Biochemist: The target is a metal-sensitive transcriptional regulator from a Chloroflexota bacterium, possibly just one domain of it.

Target sequence: MQTTADRERNFRHSYTKDRRELLNRLNRIEGQVRGIRRLIGDEAYCLDVLQQVEAMTAAADQVALLLLEDHIDGCLTHAIESGEGAPYVNEVMSVVRRAMGRRTARRGVAKGARPG

Starting binder: SKEEVAELLREAVDEYEDDPEALFDVVSELYEEIEKEDVSPSEKNIMAAMIAMAFEFVLLIILSGDGDRYREFFERNIDRLVAR

Predicted structure:
Amino acid sequence: MQTTADRERNFRHSYTKDRRELLNRLNRIEGQVRGIRRLIGDEAYCLDVLQQVEAMTAAADQVALLLLEDHIDGCLTHAIESGEGAPYVNEVMSVVRRAMGRRTARRGVAKGARPG
Amino acid sequence: SKEEVAELLREAVDEYEDDPEALFDVVSELYEEIEKEDVSPSEKNIMAAMIAMAFEFVLLIILSGDGDRYREFFERNIDRLVAR
């Protein structure tokens, strides 16, 4: 039997089903960070270091994707059952805006800075 | 209606799945129109959940770089919401 408090608790920890996988991925990222520090300390070839940094970034993105997938399932269910869809929309919009700012910076072009 | 919103969101994803900035703008515009609709609070809440799902899909595109990877996930969740 699920109460409102139980549903809210499950919602806040929607990633629990993937907890072991998430922590394993973070352990690998820790190893990657240590590897990058060693390469820089050993004055390794710049492009080898960059390649490892890119690999670490990709690994971090996979952690974020797994978290987001888990979060979406829980949040959509919660928003529908609670009637709190509008507040949820606003929360998601703010997250997306921040992520778009990072993507635009990575491409080196802001939306309004296009030539032409 | 929630069915109309679902159709519009599917069309937007078809058009802009490789352009998350454009998709964000289109979804935002649709959300503003939904806020003006004179429909039941329950239907309005479902439509809001669909909008949230679309924004989550934009985020999935940004993080993965591959909108096609999450297309089926998006479609399943929209179908669940329409069925409500």

Every structure and ranking here is a model's computed view of the interface, not a laboratory result. The starting binder is the first reference. Step one is Phe73 to Tyr, in the binder's fourth helix, where Phe73 rests against the target's Ile72. What happens?

Structural biologist: The variant ranks level with the reference, which stays as it was. Tyr73 keeps the contact with target Ile72 and adds a hydrogen bond to target Asp73. Probably the ring matters most here, and the extra hydroxyl is tolerated without a visible gain.

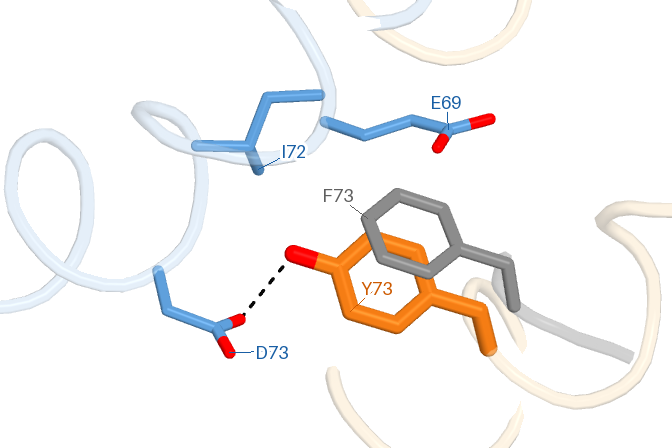
Close-up of Phe73 to Tyr, with the old side chain in gray, the new one in orange and target residues Glu69, Ile72 and Asp73 in blue. Only one of the repeated predictions is pictured each time, with dashes for its possible hydrogen bonds; the text follows the consensus of the predictions, so the two can differ.

Biochemist: The next step has three replacements: Asp18 to Val, Glu21 to Gln and Ala49 to Lys. Asp18 is in a loop with no steady target contact. Glu21, in helix 2, touches target Met100 and forms a salt bridge with target Arg107. Ala49, in helix 3, sits against target Ile80.

Structural biologist: It scores far below the reference, so none of the three is kept. The model finds no placement of this variant that can be trusted, so its new contacts can't be read. Two changes look costly on simple chemistry: Gln21 gives up the charge that paired with Arg107, and Lys49 brings a long, charged chain to a small nonpolar contact. The step can't divide the blame.

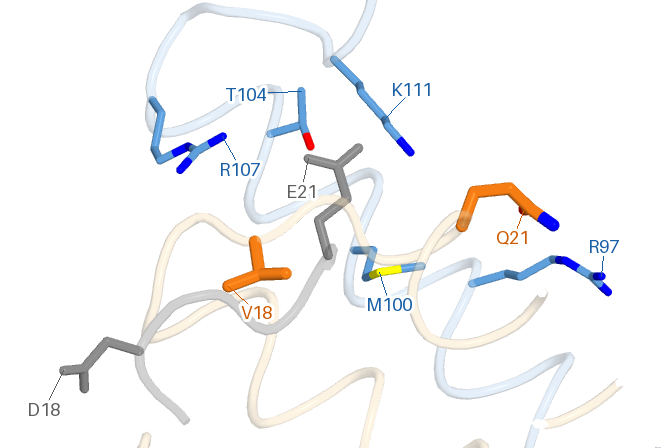
Close-up of Glu21 to Gln and Asp18 to Val, laid onto the earlier design's pose, with target residues Arg97, Met100, Thr104, Arg107 and Lys111.

Biochemist: Now Leu60 to Lys, in helix 3. Leu60 lies against target Leu68 and Ile72, both nonpolar.

Structural biologist: No real change in rank, and the reference stands. Lys60 swaps those nonpolar contacts for salt bridges with target Glu69 and Asp73. The pose also shifts: binder Asn45 loses its hydrogen bond to the backbone of target Ile80, while its own backbone bonds with that of target Gly85. A likely reading is that the new charge pairing roughly pays for the lost nonpolar contact.

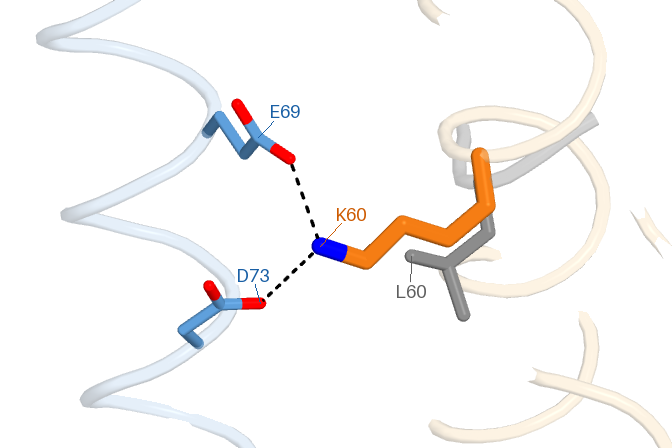
Close-up of Leu60 to Lys, with the old binder laid onto the new pose and target residues Glu69 and Asp73 drawn.

Biochemist: Three more together: Ala48 to Asn and Met53 to Arg in helix 3, and Leu81 to Ile in helix 4. Ala48 touches target Gly85, Met53 touches target Ile72 and Leu76, and Leu81 touches target Ile80.

Structural biologist: This one also ranks about even, and the reference is unchanged. Asn48 keeps Gly85 and reaches target Ala86. Arg53 keeps both its contacts and adds a hydrogen bond to the backbone of target Ile72. Ile81 now meets target Leu76 instead of Ile80. Elsewhere, binder Arg80 loses its salt bridge with target Asp73. Gains and losses may simply offset each other, since all three new side chains still find partners.

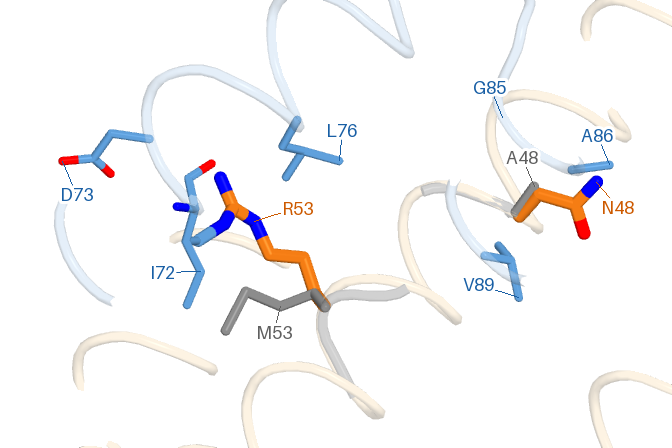
Close-up of Ala48 to Asn and Met53 to Arg, with target residues Ile72, Asp73, Leu76, Gly85, Ala86 and Val89.

Biochemist: What about Phe55 to Met, by itself? Phe55 is in helix 3 and lies against target Val89, Val92 and Met93.

Structural biologist: It ranks better, and Met55 is carried forward in a new reference. Met55 keeps Val92 and Met93 but gives up Val89. Nearby, binder Phe24 gains target Met93 as binder Tyr31 loses it. The contact list alone doesn't explain the gain. One inference is that a flexible, unbranched nonpolar chain suits this patch better than a rigid ring.

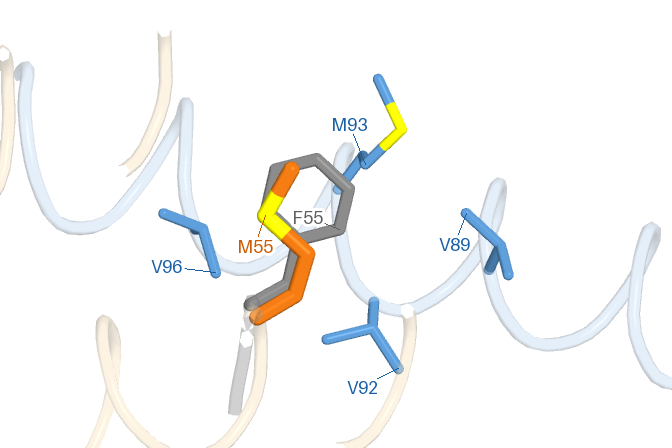
Close-up of Phe55 to Met, with target residues Val89, Val92, Met93 and Val96.

Biochemist: Leu81 to Ile returns, this time alone. In the reference, Leu81 still touches target Ile80.

Structural biologist: It ranks level, so Leu81 stays. Ile81 keeps Ile80 and also touches target Leu76. The two side chains are similar in size and equally nonpolar, which probably makes them interchangeable here.

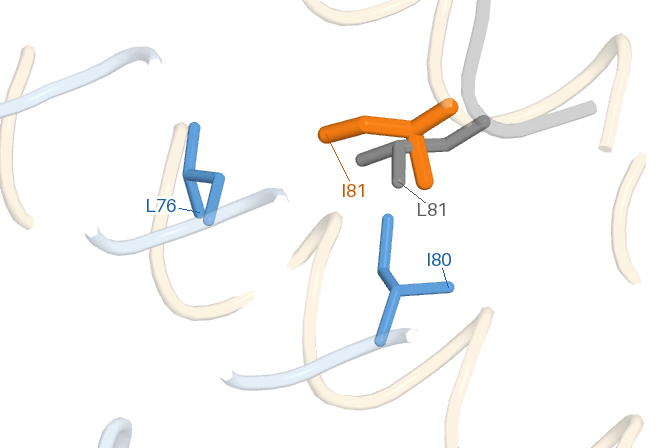
Close-up of Leu81 to Ile, with target residues Leu76 and Ile80.

Biochemist: Next, Glu56 to Met with Ile62 to Thr, both in helix 3. Glu56 lies along target Ile72 and Val92 and hydrogen-bonds to target Tyr88. Ile62 touches target Ala99 and Met100.

Structural biologist: The pair ranks worse and is dropped. Met56 keeps the two nonpolar contacts but loses the bond to Tyr88. Thr62 holds its neighbors and adds target Arg103, while binder Leu59 lets go of target Val95. The lost polar link is one possible cost, and Thr62's smaller nonpolar surface is another; the step doesn't separate them.

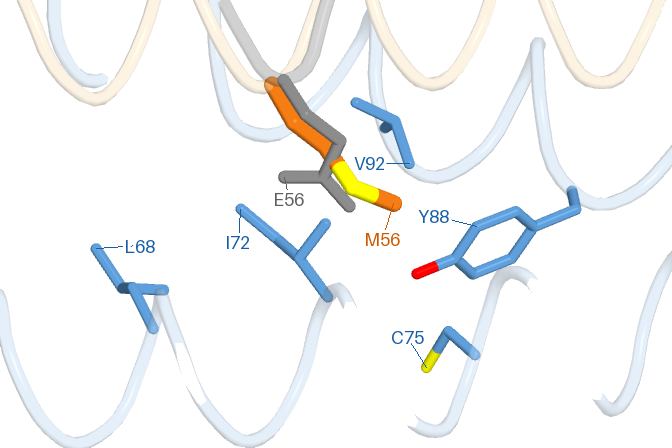
Close-up of Glu56 to Met, with target residues Leu68, Ile72, Cys75, Tyr88 and Val92.

Biochemist: Then Ile51 to Thr in helix 3, with Arg84 to His at the chain's end. Ile51 sits against target Val89, Arg84 against target Ile80.

Structural biologist: Together they score above the reference, and both are carried forward alongside Met55. Thr51 still touches Val89 and His84 still touches Ile80. Binder Phe73 gains target Glu69, and binder Arg80 gains a hydrogen bond to target Thr77, while binder Tyr70 loses its bond to Glu69. These modest shifts don't explain the improvement, and neither replacement can claim it alone.

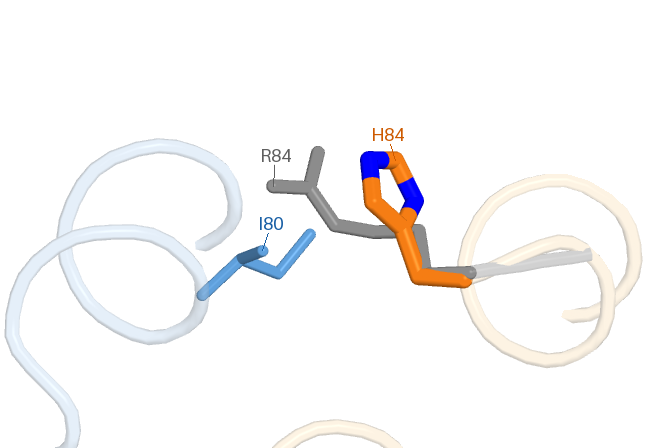
Close-up of Arg84 to His, with the old binder laid onto the new pose and target residue Ile80 drawn.

Biochemist: Another trio: Tyr16 to Arg in helix 1, with Ala52 to Asp and Leu59 to Gly in helix 3. Tyr16 has no steady target contact. Ala52 touches target Tyr88 and Val89, and Leu59 touches target Val95.

Structural biologist: The result falls far below the reference, and all three are dropped. Again the model gives no dependable placement, so there are no new contacts to describe. Asp52 would set a charge against a largely nonpolar spot, and Gly59 has no side chain to fill Leu59's place. Either could plausibly hurt, but their shares are unknown.

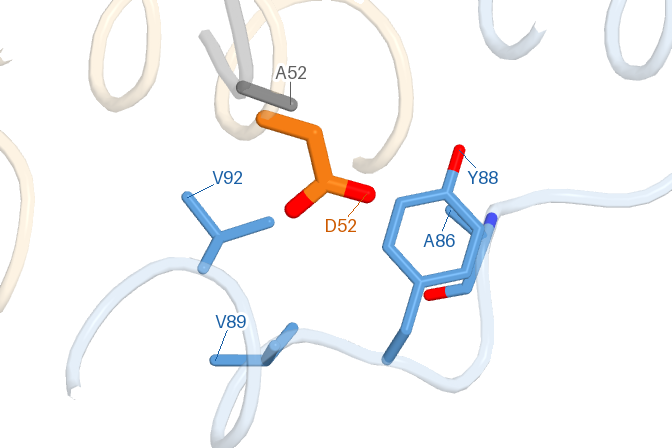
Close-up of Ala52 to Asp, with target residues Ala86, Tyr88, Val89 and Val92.

Biochemist: Back to position 73, now Phe73 to Val. In the current reference, Phe73 touches target Glu69, Ile72 and Asp73.

Structural biologist: It ranks worse, so Phe73 remains. Val73 has no steady target contact at all. Binder Met53 also loses Ile72, and binder Asn77 loses its hydrogen bond to Asp73. Val is probably too small to replace the aromatic ring.

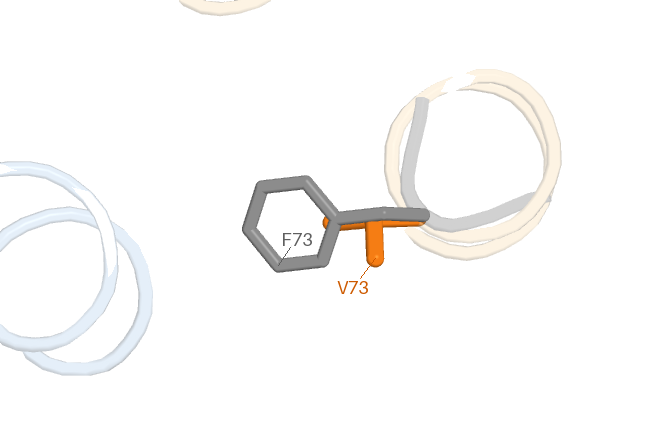
Close-up of Phe73 to Val, with the old binder laid onto the new pose and no target residue close enough to be drawn.

Biochemist: Now Glu21 to Asp with Glu56 to Ile. Glu21 touches target Met100. Glu56 lies against target Ile72, Tyr88 and Val92 and hydrogen-bonds to Tyr88.

Structural biologist: The drop is large, and the reference holds. Yet the local contacts look respectable: Asp21 keeps Met100 and gains a salt bridge with target Arg103, while Ile56 keeps its three neighbors and adds target Leu68. What goes is the bond to Tyr88, along with some contacts made by binder Leu59, Leu60 and Phe73. Losing that polar link may contribute, though this pair can't show which replacement matters.

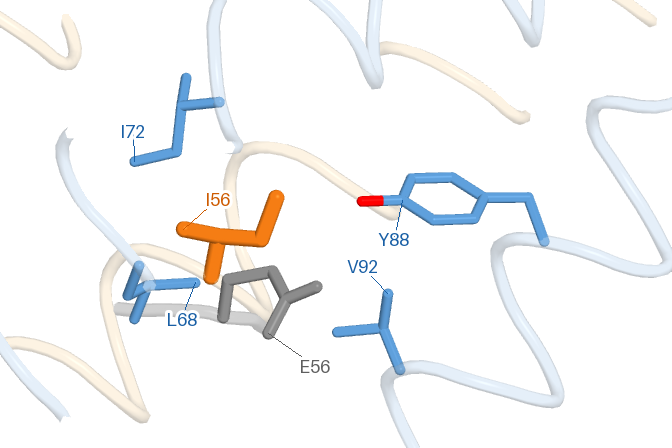
Close-up of Glu56 to Ile, with target residues Leu68, Ile72, Tyr88 and Val92.

Biochemist: And Glu56 to Ile on its own, from the same starting contacts?

Structural biologist: Also far below the reference, so Glu56 stays. Ile56 keeps Ile72 and Val92 but loses both the packing and the hydrogen bond with Tyr88. In this background, then, Ile56 is enough to cause a large predicted drop without Asp21. The missing polar partner for Tyr88 is a reasonable suspect, not a proven one.

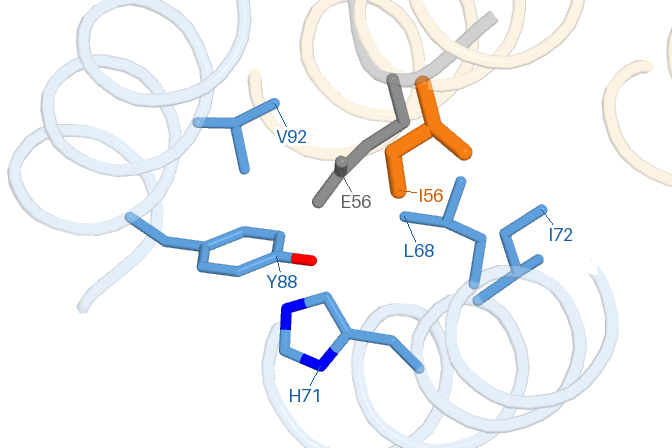
Close-up of Glu56 to Ile as a single replacement, with target residues Leu68, His71, Ile72, Tyr88 and Val92.

Biochemist: Next, Tyr16 to Met and Glu21 to Met. Tyr16 has no steady target contact, and Glu21 touches target Met100.

Structural biologist: The pair ranks worse and isn't kept. Met16 still touches nothing steadily, and Met21 keeps Met100. The likelier cost is the loss of Glu21's negative charge near the target's arginines, but the two changes came together.

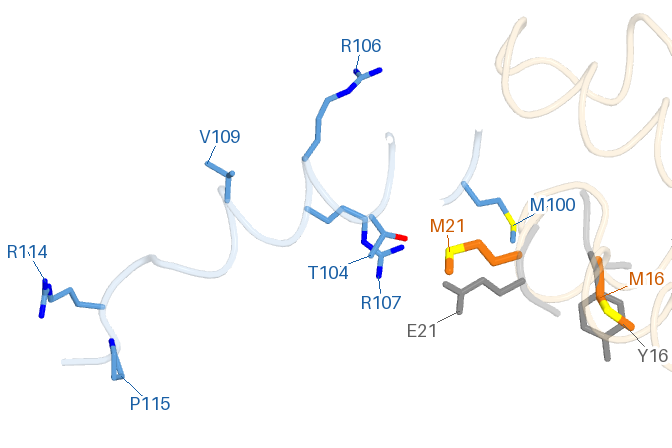
Close-up of Glu21 to Met and Tyr16 to Met, with target residues Met100, Thr104, Arg106, Arg107, Val109, Arg114 and Pro115.

Biochemist: Three at once: Glu56 to Thr, Leu63 to Val and Phe73 to Tyr. Glu56 and Phe73 have the contacts already described, and Leu63, in helix 3, makes only a marginal contact with target Leu68.

Structural biologist: Far worse, and the reference is untouched. Thr56 keeps only Ile72, Val63 has no steady contact, and Tyr73 keeps Glu69 and Ile72. Binder Met53 and Leu60 both lose Ile72 as well. Shorter side chains at 56 and 63 probably leave the interface thinner, though no single change can be blamed.

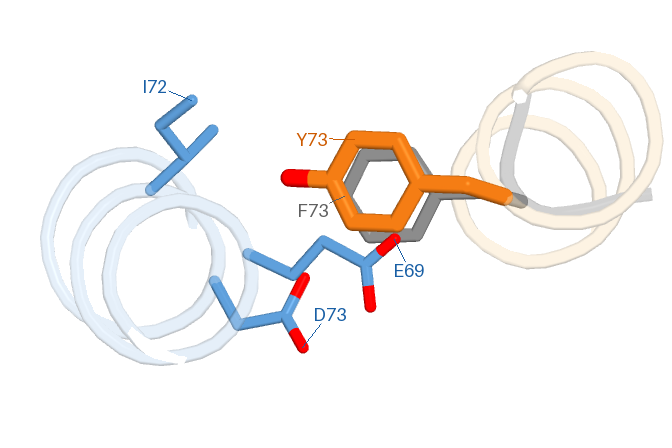
Close-up of Phe73 to Tyr in the triple variant, with target residues Glu69, Ile72 and Asp73.

Biochemist: Tyr16 to Leu with Asp25 to Ser, in helices 1 and 2. Neither old residue has a steady target contact.

Structural biologist: The rank is essentially unchanged, and so is the reference. Neither new residue gains a steady contact; the only loss is binder Asn77's hydrogen bond to target Asp73. That fits two positions lying outside the working interface.

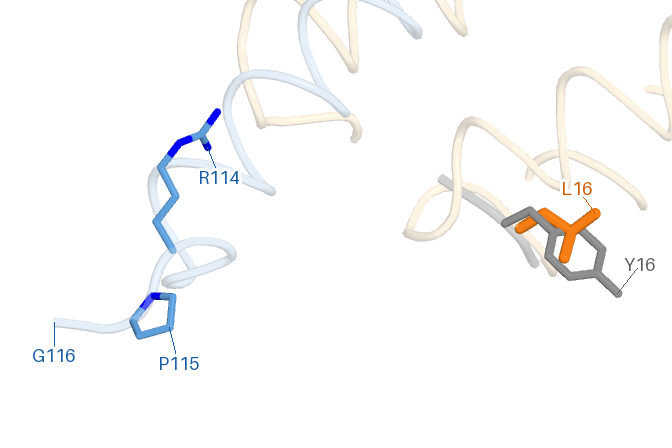
Close-up of Tyr16 to Leu, with target residues Arg114, Pro115 and Gly116.

Biochemist: Now Glu56 to Ile joins Leu60 to Met and Arg80 to Met. Glu56 has its usual contacts, including the bond to target Tyr88. Leu60 touches target Leu68 and Ile72. Arg80, in helix 4, has a salt bridge with target Asp73 and hydrogen bonds to that residue's backbone and to target Thr77.

Structural biologist: This trio ranks better, and all three are carried forward. Ile56 touches Leu68, Ile72 and Val92; Met60 touches target Leu65 and Leu68; Met80 keeps only packing against Asp73. Binder Asn45 gains a hydrogen bond to the backbone of target Ile80, and binder Leu63 gains Leu65. Ile56 failed alone, so its company seems to matter, perhaps through a more nonpolar surface overall. Which partner helps isn't shown.

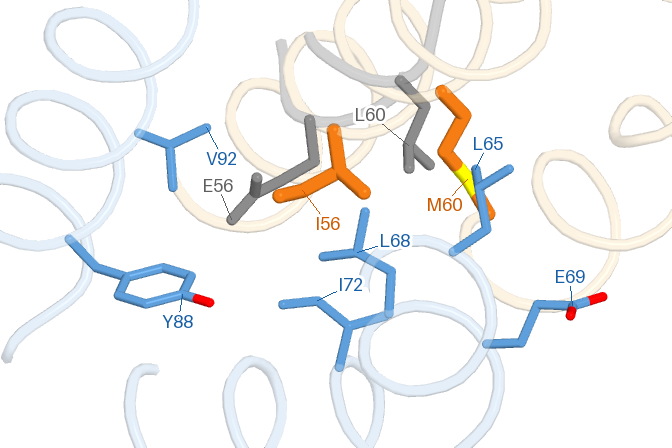
Close-up of Glu56 to Ile and Leu60 to Met, with target residues Leu65, Leu68, Glu69, Ile72, Tyr88 and Val92.

Biochemist: On that reference, Glu21 to Asp with Leu81 to Ile. Glu21 touches target Met100 and hydrogen-bonds to target Thr104; Leu81 touches target Leu76 and Ile80.

Structural biologist: It ranks on a par, so neither is adopted. Asp21 keeps Met100 and trades the Thr104 bond for a salt bridge with target Arg103. Ile81 keeps both neighbors. Preserved charge at 21 and preserved nonpolar character at 81 probably explain the tie.

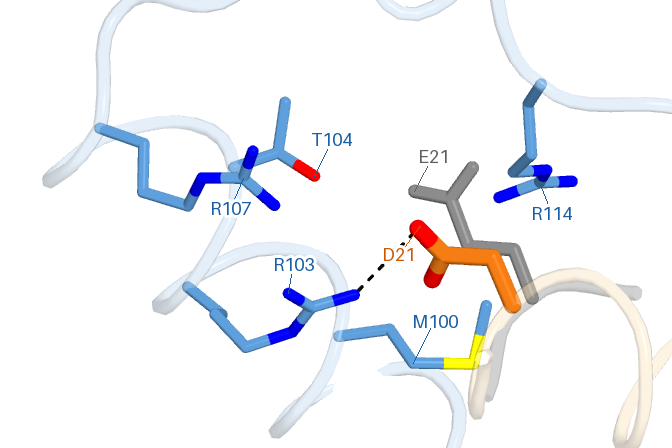
Close-up of Glu21 to Asp, with target residues Met100, Arg103, Thr104, Arg107 and Arg114.

Biochemist: Which design stands at the end?

Structural biologist: The one carrying Thr51, Met55, Ile56, Met60, Met80 and His84. It ranks far better than the starting binder, and its modelled interface is confident.

Final binder: SKEEVAELLREAVDEYEDDPEALFDVVSELYEEIEKEDVSPSEKNIMAAMTAMAMIFVLMIILSGDGDRYREFFERNIDMLVAH

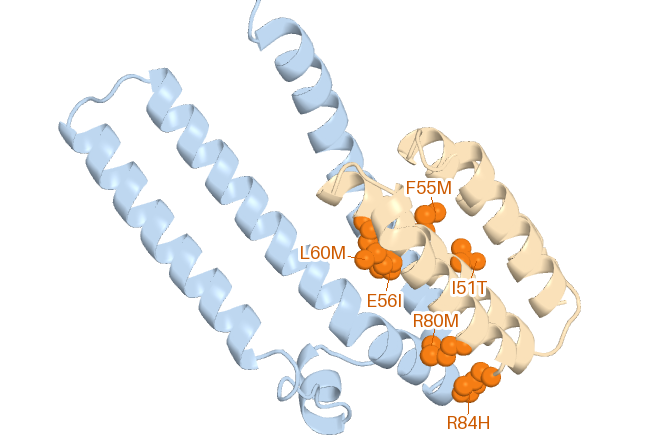
The whole final complex, with the target in pale blue, the binder in pale orange and the side chains that differ from the start as orange spheres.

Biochemist: So what does this target want from a binder?

Structural biologist: The predictions favor a mostly nonpolar third helix lying against the target's helices. Position 55 is the clearest case: Met beats Phe there as a single replacement, beside target Met93. Position 60 accepts Leu or Lys, and Met appears in a winning trio. Position 56 depends on context: keep Glu, which can bond to target Tyr88, unless the surroundings change too, as they do with Met60 and Met80. Thr51 and His84 are favored only as a pair.

In helix 4, position 73 wants an aromatic ring. Phe is the safe choice, Tyr ties when tried alone, and Val is too small. Position 81 takes Leu or Ile against target Leu76 and Ile80.

In helix 2, an acidic residue at 21 looks wise near the target's arginines. Variants with Gln or Met there rank lower, though always with other changes present.

Be wary of a charge at 49 or 52 and of Gly at 59; each appears only in combinations that fall far, so the warning is tentative. Position 16 offers little to gain, since none of its modelled side chains finds a steady target contact. Above all, a replacement that fails alone may work in new company, so retest it when its neighbors change.